Q: The target is the bleomycin resistance protein from the Terrabacteria group: MTTPTPTTAPATPPRLLAAVPALPVSDARRAVAFFEEALGFEELRHAGEGLGILRRDAVELHVWVADGSAPGAERALAGSGSCRIEVVGIEELYRRCRDLGVVHPNAPLQDRWWGTREFGVLDPDNNLIGLYERSPATSADPATVAP

The starting antibody Fv, numbered sequentially along each chain, is: VH: EVQLVESGGGLVQPGGSLRLSCAASGFTFSDSVMNWVRQAPGKGLEWVGEIRGKLKFYTTHYAESVKGRFTISRDDSKNSLYLQMNSLKTEDTAVYYCARLGHEDTDDDEGGFALDPWGQGTTVTVSS VL: DIVMTQTPLSLSVTPGQPASISCKSSQSLGSPWVNGTVNWVLQKPGQSPQRLIYETSKRASGVPDRFSGSGSGTDFTLKISRVEAEDVGVYYCMQVNNVYTFGQGTKLEIK

Here is the predicted structure of the unmutated complex.
């Protein structure tokens, strides 16, 4: 038995490593300030007036100004985006967002049938940010949870 | 106690202007989402618009019937909400209410939102 | 624009009898991530509006358990199991998103 490096071994297949939401906004500095205050992000570097690059923990998020380019291309896209962020400690996060007045009124904190506890936040341009925490397993039967 | 008190209503001619005020107490006003809702005589409720809190940069949204003529603003240092009404029409005759988008806590940590509380209303009459 | 249509617009009820109010939206409310719910608001004679039901079926604090709400999609219902004299007023359904829309209202009277 051998463990050679095969001469015909396939190249390491491409790997997808992460996805970074890029939310369209009308004002990048305003959006950065929102994510810093409401959700505790930190801007990694100042990227000018058209772009914000944010991180908190393992989550990276971009905001980009989607207004003022050529007509019909990116016009009126501000606020058309959404993303979902998995979190731990969702009850404390919800109370903070509720008290700040940023929770989507039809997405308050609630249990979902697919096994999460979640709520929605609207940024200043009304992009929808879903925040969810997986429910702890209270039984050994995850087959009752779909999808 | 959470309270909202409107003022500034009155009689105004078509084409005129009027500014309504709503004084708030009993909650952190700067974080609140505030609304104006009106009720024409003998008619139902009609939403006029909202203004978001400080973290949402006081962005506003309006019903189509008032867009371009009405402006909602606030002064957090005075716990006050305002409605500037320009180019008034007879159709704008109504009782005007301010209302907060409030959150109801439940025993099992579920949440929900509703307009609560409502003020007592102030009457605007637009008539020649 | 989402239109909320209430039926009936007027209701006359003998005390102790049930009442039912329908509210229909012009399109399905909600999305996979946002609830498709309505609120109910009561305006008693000479008073400001007050919240009654939120999230389609949840009673606001202080609302008696004879009030119940149900529905989904485009069809929503408010029921009063036993109407009492203090229930007189106008009942409005409303959809609650970043833009709010009210139904026309249903006037409840005692026979």
């Amino acid at each position: 038995m051998t463990t050679p490096t095969p001469t015909t071994a396939p190249a390491t297949p491409p790997r997808l490593l992460a996805a970074v939401p890029a939310l369209p906004v009308s004002d990048a500095r305003r959006a950065v300030a929102f994510f810093e205050e409401a959700l505790g992000f930190e801007e990694l570097r100042h990227a000018g007036e058209g772009l914000g690059i944010l991180r908190r923990d393992a989550v990276e998020l971009h905001v980009w100004v989607a207004d003022g380019s050529a007509p019909g291309a990116e016009r009126a896209l501000a606020g058309s985006g959404s993303c979902r962020i998995e979190v731990v400690g969702i009850e404390e996060l919800y109370r903070r967002c509720r008290d700040l007045g940023v929770v989507h009124p039809n997405a308050p904190l609630q249990d979902r049938w697919w096994g999460t506890r979640e709520f929605g936040v609207l940024d200043p341009d009304n992009n929808l940010i879903g925040l969810y925490e997986r429910s702890p397993a209270t039984s050994a039967d995850p087959a009752t949870v779909a999808p | 106690e959470v309270q909202l008190v409107e003022s500034g209503g009155g009689l105004v001619q078509p084409g005129g202007s009027l500014r309504l005020s709503c004084a708030a107490s009993g909650f952190t006003f700067s974080d609140s989402v505030m609304n104006w809702v009106r009720q024409a005589p003998g008619k139902g409720l009609e939403w006029v618009g909202e203004i978001r809190g400080k973290l949402k940069f006081y962005t506003t949204h309006y019903a189509e019937s008032v867009k371009g003529r009405f402006t909602i603003s606030r002064d957090d240092s005075k716990n006050s909400l305002y409605l500037q009404m320009n180019s008034l029409k007879t159709e704008d005759t109504a009782v005007y209410y301010c209302a907060r988008l409030g959150h109801e806590d439940t025993d099992d940590d579920e949440g929900g939102f509703a307009l609560d509380p409502w003020g007592q209303g102030t009457t605007v009459t637009v008539s020649s | 624009d989402i239109v909320m249509t209430q039926t009936p617009l007027s209701l006359s009820v003998t005390p102790g009898q049930p009442a039912s109010i329908s509210c229909k939206s012009s399109q399905s409310l909600g999305s996979p991530w946002v609830n498709g719910t309505v609120n109910w608001v009561l305006q008693k004679p000479g008073q400001s509006p007050q919240r009654l039901i939120y999230e389609t079926s949840k009673r606001a604090s202080g609302v008696p358990d004879r009030f119940s709400g149900s529905g989904s999609g485009t069809d929503f219902t408010l029921k009063i199991s036993r109407v009492e004299a203090e229930d007189v007023g106008v009942y409005y359904c409303m959809q609650v998103n970043n833009v709010y829309t009210f139904g026309q209202g249903t006037k409840l009277e005692i026979k």

All structures and effects on binding here are computed, and none has been tested by experiment.

What happens in the first trial, with heavy-chain glycine 112 to leucine and light-chain tryptophan 33 to tyrosine?

A: Predicted binding is greatly reduced. In the starting design, Gly112 in CDR-H3 only grazes target Pro108, while Trp33 in CDR-L1 lies against target Arg84 and Trp114 and hydrogen-bonds to Arg112 through its backbone. The variant cannot be placed reliably on the target, and neither edit can be blamed alone. Both are dropped.

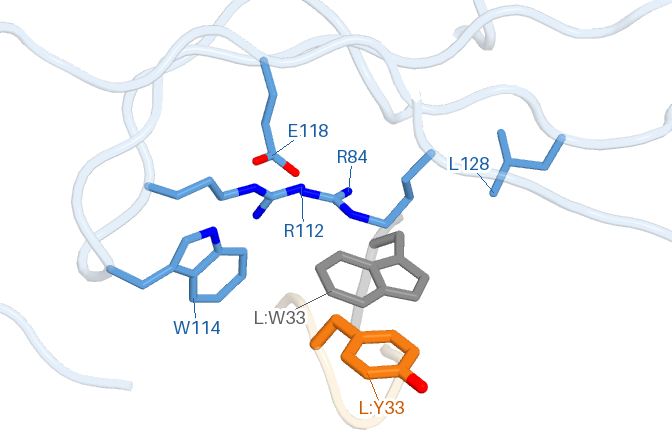
Light-chain tryptophan 33 (gray) to tyrosine (orange), overlaid on the earlier pose near target Arg84, Arg112 and Trp114 (blue). Dashes in these pictures mark polar contacts in a single prediction; the text goes by what most predictions agree on, which may be fewer bonds.

Q: What about heavy-chain aspartate 105 to glutamine with light-chain asparagine 97 to methionine?

A: This pair is predicted to be severely damaging. It removes a salt bridge from CDR-H3 to target Arg98 and alters a CDR-L3 residue that brushes target His104, Pro105 and Asn106. No dependable complex emerges to show which matters, so the starting design stays.

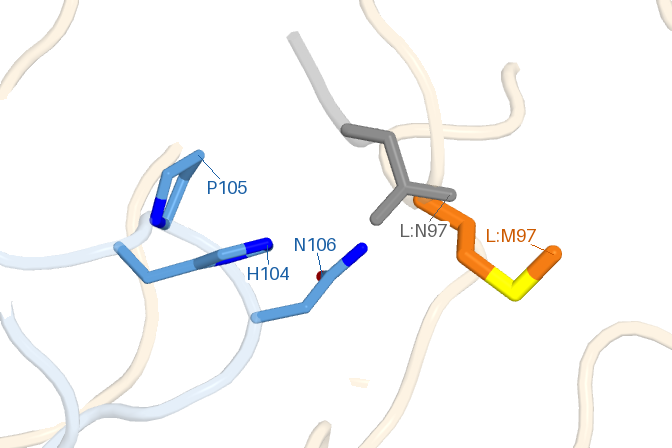
Light-chain asparagine 97 to methionine, overlaid on the earlier pose beside target His104, Pro105 and Asn106.

Q: And heavy-chain lysine 56 to leucine, in CDR-H2?

A: The modelled interaction gets much stronger, making this the best design so far. Leucine keeps lysine's contacts with target Phe34, Val102, Asp123 and Pro124, but gives up those with Leu122, including a hydrogen bond to its backbone. This largely nonpolar patch probably disfavors a positive charge. Elsewhere, heavy-chain Asp108 and Glu110 engage target Arg117, while heavy-chain Asp109 shifts to target Arg95.

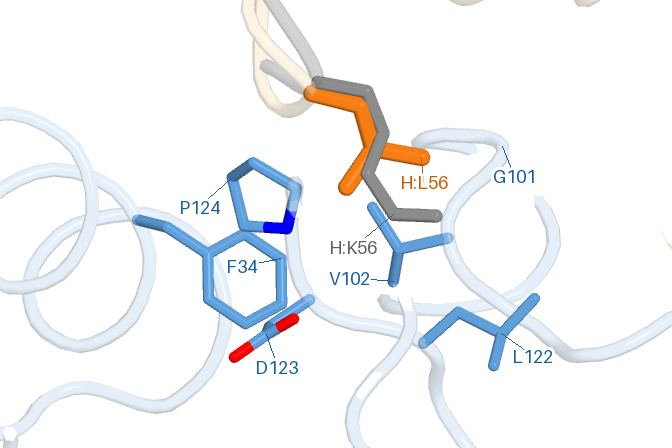
Heavy-chain lysine 56 to leucine, with target Phe34, Val102, Leu122 and Pro124.

Q: How does heavy-chain arginine 52 to methionine fare on that design?

A: It is predicted to be deleterious and is discarded. Arginine hydrogen-bonds from CDR-H2 to target Asn126, whereas methionine, whose side chain has no donor, makes no lasting contact.

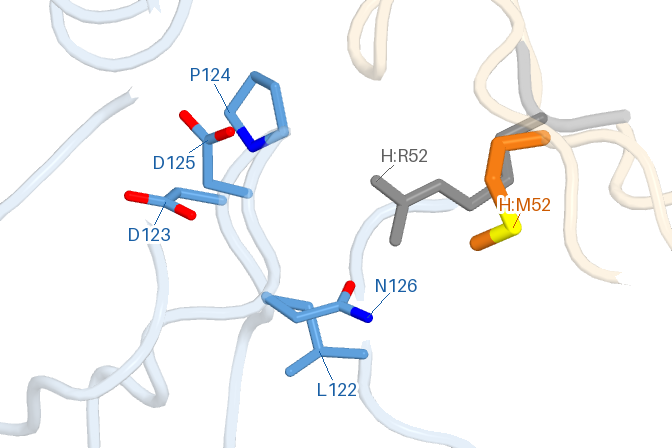
Heavy-chain arginine 52 to methionine, near target Asp123, Pro124 and Asn126.

Q: And heavy-chain arginine 52 to isoleucine?

A: By the model, this variant is far less likely to bind, so arginine stays. Isoleucine cannot supply the hydrogen bond to target Asn126 either. Its branched shape may also disturb the loop, but there is no trustworthy pose to check.

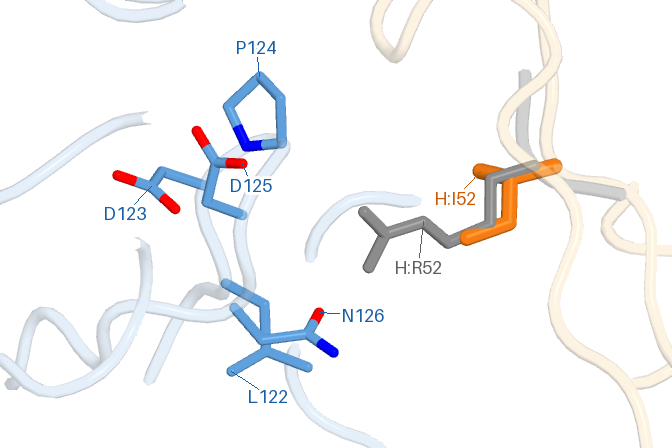
Heavy-chain arginine 52 to isoleucine, overlaid on the earlier pose near target Asp123 and Asn126.

Q: What does heavy-chain phenylalanine 113 to tyrosine do in CDR-H3?

A: Predicted binding is essentially unchanged, and phenylalanine remains. Its ring rests on target Arg98, Val103, Pro105 and Pro108. Tyrosine retains Val103 and Pro105, which appears to be enough.

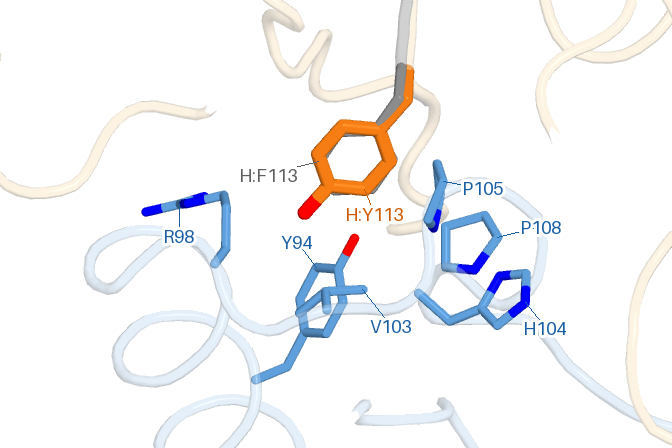
Heavy-chain phenylalanine 113 to tyrosine, with target Val103, Pro105 and Pro108.

Q: What about light-chain asparagine 35 to leucine, in CDR-L1?

A: The edit is predicted to be neutral and is not kept. Leucine trades a hydrogen bond to target Gln110 for packing against Pro108 and Gln110. The backbone-to-backbone bond with target Asn106 survives, which may explain the tolerance.

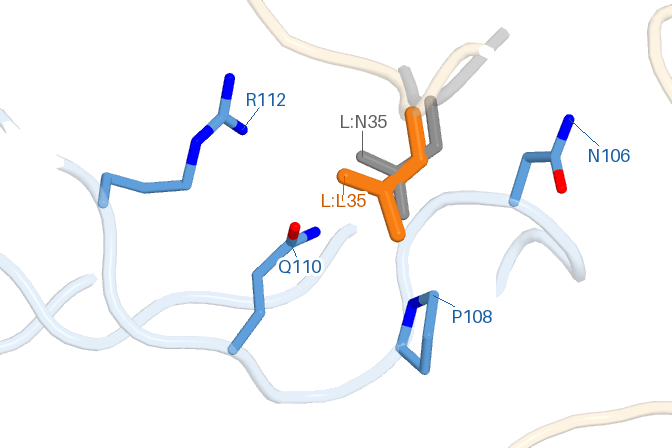
Light-chain asparagine 35 to leucine, beside target Asn106, Pro108 and Gln110.

Q: Suppose heavy-chain arginine 52 to tyrosine comes with light-chain asparagine 97 to valine?

A: The modelled interaction gets much weaker, and both edits are dropped. In the best design so far, these residues hydrogen-bond to target Asn126 and Asn106, respectively. The variant's placement is uncertain. Its outcome fits the other Arg52 replacements, although valine may contribute.

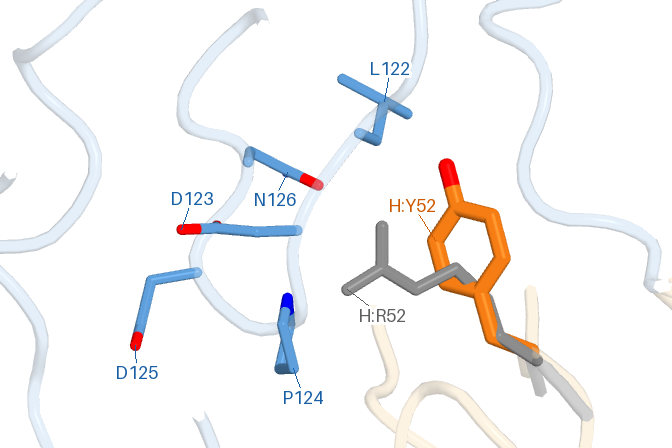
Heavy-chain arginine 52 to tyrosine, overlaid on the earlier pose near target Pro124 and Asn126.

Q: What comes of heavy-chain aspartate 31 to asparagine, in CDR-H1?

A: It is predicted to be beneficial and is carried forward. Aspartate simply leans on target Leu100. Asparagine also contacts target Asp99 and hydrogen-bonds to its backbone, so a neutral donor probably suits this acidic neighbor better. The gain comes despite losing the bonds from heavy-chain Asp105 to target Arg98 and from light-chain Asn97 to target Asn106.

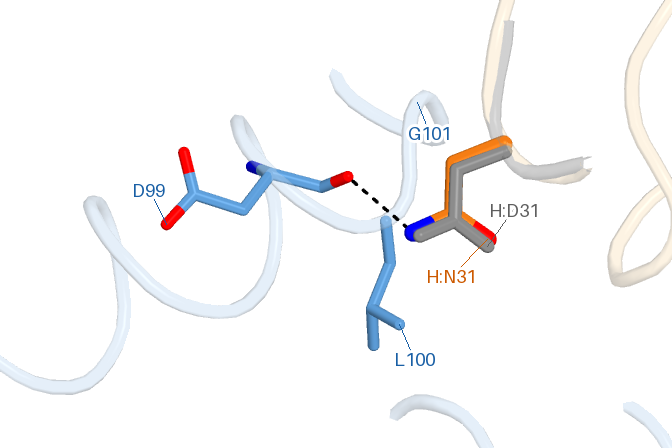
Heavy-chain aspartate 31 to asparagine, with target Asp99 and Leu100.

Q: And light-chain threonine 37 to alanine, in CDR-L1?

A: Alanine is predicted to be tolerated, but is not adopted. Either residue only skims target Asn106 here. The salt bridge from heavy-chain Asp105 to target Arg98 returns without evident benefit.

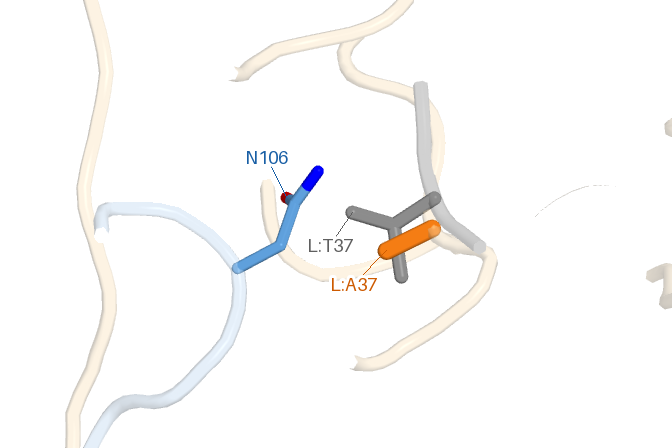
Light-chain threonine 37 to alanine, beside target Asn106.

Q: How about heavy-chain leucine 56 to glutamine?

A: Predicted binding is about the same, so leucine stays. Of leucine's contacts, glutamine keeps only target Val102, but it restores the hydrogen bond to the Leu122 backbone. Since a polar residue serves as well, the earlier gain probably owes more to removing lysine's charge than to adding hydrophobicity.

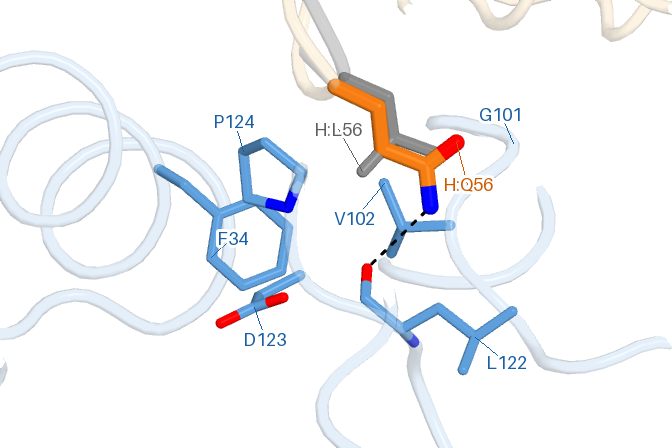
Heavy-chain leucine 56 to glutamine, with target Phe34, Val102 and Leu122.

Q: What happens with heavy-chain phenylalanine 113 to histidine?

A: Predicted binding is reduced, and the edit is dropped. Phenylalanine covers target Val103, Pro105 and Pro108, while histidine reaches only Pro105. With tyrosine tolerated, this nonpolar surface seems to prefer a larger, more hydrophobic ring than histidine's.

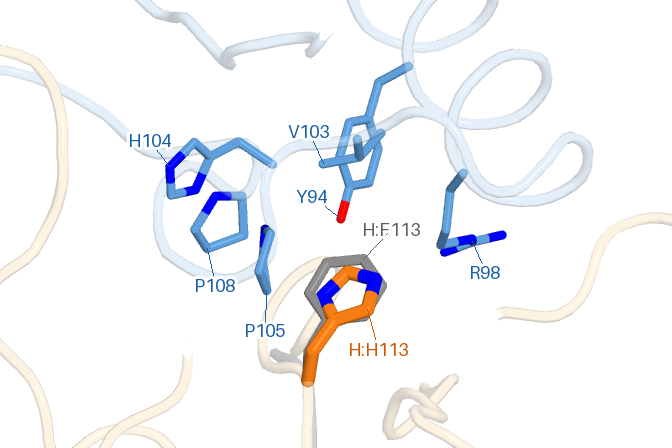
Heavy-chain phenylalanine 113 to histidine, near target Val103, Pro105 and Pro108.

Q: What about heavy-chain asparagine 31 to histidine together with heavy-chain leucine 55 to valine?

A: The pair is predicted to be advantageous and gives the best design so far. Histidine preserves asparagine's contacts with target Asp99 and Leu100. In CDR-H2, the shorter valine keeps target Glu37 and Leu100, leaves Ala38, and picks up Phe34 and Val102. That may be a snugger fit, though this trial alone cannot divide the credit.

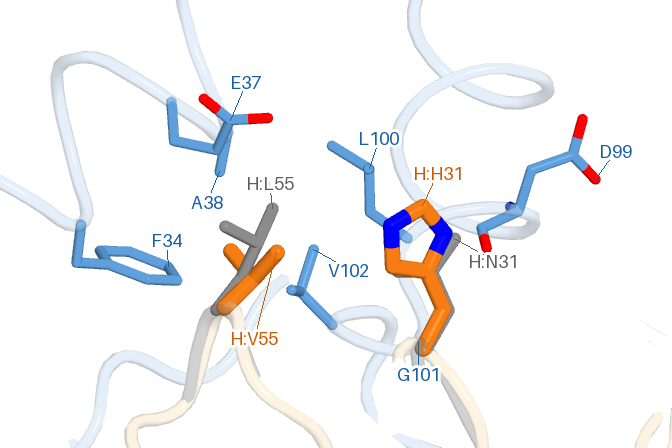
Heavy-chain leucine 55 to valine and asparagine 31 to histidine, with target Phe34, Glu37, Asp99 and Leu100.

Q: And heavy-chain histidine 31 to asparagine, leaving Val55 in place?

A: The reversal is predicted to be neutral, and histidine stays. Both residues touch target Asp99 and Leu100 and bond to the Asp99 backbone. This points to valine as the likely source of the preceding gain.

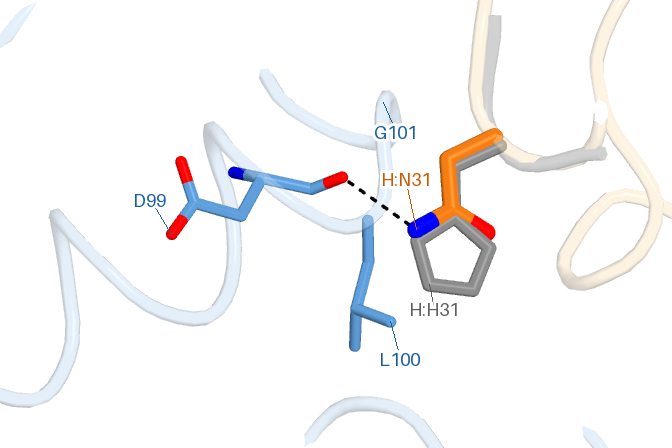
Heavy-chain histidine 31 to asparagine, beside target Asp99 and Leu100.

Q: How do heavy-chain phenylalanine 57 to isoleucine and heavy-chain aspartate 108 to isoleucine fare together?

A: The design becomes less likely to bind, by the model, so neither is kept. In CDR-H2, Ile57 retains target Arg30 but exchanges Ala33 and Phe34 for Pro124. In CDR-H3, position 108 loses its backbone hydrogen bond to target Arg117 and settles against Glu91, Tyr94, Arg95 and Leu109. The new packing apparently fails to offset the losses, but either edit could be responsible.

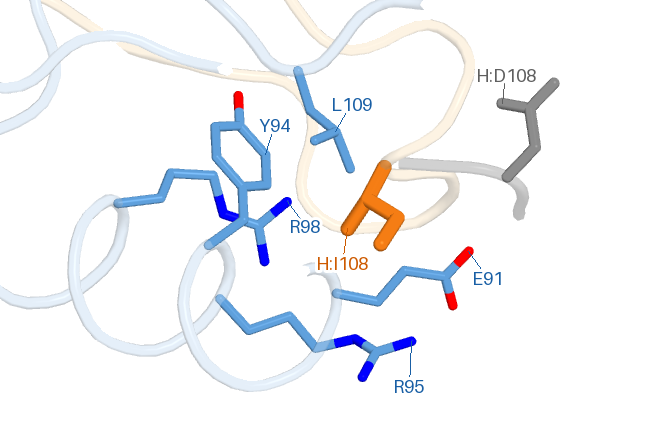
Heavy-chain aspartate 108 to isoleucine, with the earlier binder overlaid on the new pose near target Glu91, Tyr94 and Arg95.

Q: What does heavy-chain aspartate 109 to glutamate do?

A: The modelled interaction is about as strong, and aspartate remains. It lies against target Tyr94 and forms salt bridges with Arg95 and Arg98. The longer glutamate pairs with target Arg117 instead, suggesting that an acid here has a choice of partners.

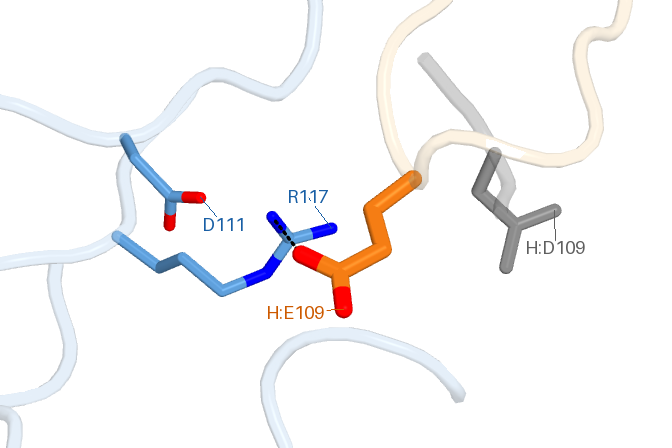
Heavy-chain aspartate 109 to glutamate, with the earlier binder overlaid on the new pose near target Asp111 and Arg117.

Q: And heavy-chain glutamate 110 to leucine, also in CDR-H3?

A: Predicted binding is unchanged, so the edit is not kept. Glutamate forms a salt bridge with target Arg117 but sits near the like-charged Asp111. Leucine rests on target Leu109 instead. Losing both an attraction and a repulsion may roughly even out.

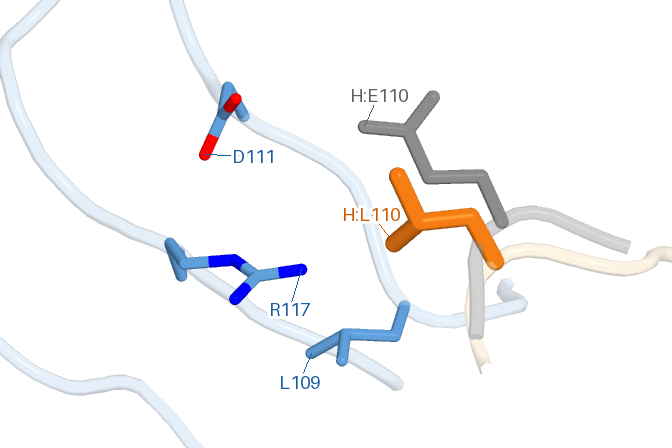
Heavy-chain glutamate 110 to leucine, with target Leu109, Asp111 and Arg117.

Q: Which design is best overall?

A: It carries three heavy-chain edits: aspartate 31 to histidine, leucine 55 to valine and lysine 56 to leucine. Predicted binding is greatly improved over the start, and the interface is modelled with confidence. Its sequence is: VH: EVQLVESGGGLVQPGGSLRLSCAASGFTFSHSVMNWVRQAPGKGLEWVGEIRGKVLFYTTHYAESVKGRFTISRDDSKNSLYLQMNSLKTEDTAVYYCARLGHEDTDDDEGGFALDPWGQGTTVTVSS VL: DIVMTQTPLSLSVTPGQPASISCKSSQSLGSPWVNGTVNWVLQKPGQSPQRLIYETSKRASGVPDRFSGSGSGTDFTLKISRVEAEDVGVYYCMQVNNVYTFGQGTKLEIK

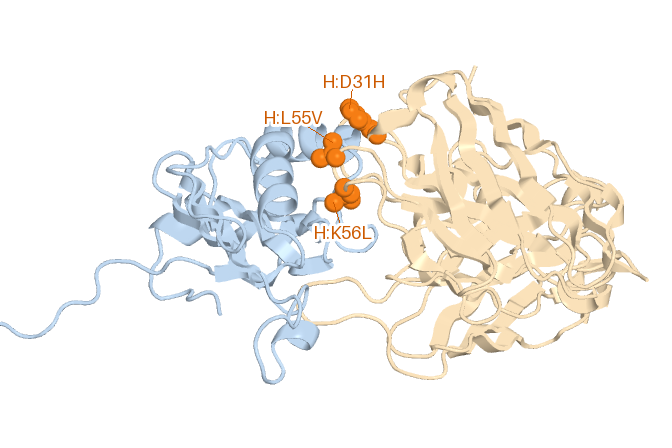
The final complex, with the target pale blue, the binder pale orange and side chains that differ from the start as orange spheres.

Q: What does this target want from a binder?

A: The predictions favor uncharged heavy-chain residues against target Phe34 and Val102: valine at 55, and leucine or glutamine at 56. They also favor heavy-chain Arg52, which in the final design bonds to target Asn126 and the backbones of Asp123 and Pro124. Heavy-chain position 31 suits asparagine or histidine beside target Asp99, and heavy-chain 113 suits phenylalanine or tyrosine over target Val103 and Pro105. There is some latitude at heavy-chain 109 and 110 and light-chain 35 and 37.

On the heavy chain, the predictions argue against lysine at 56, aspartate at 31, histidine at 113 and nonpolar replacements for Arg52. Light-chain Trp33 and heavy-chain Phe57 also look worth preserving for their aromatic packing, although the evidence against changing them comes only from paired edits.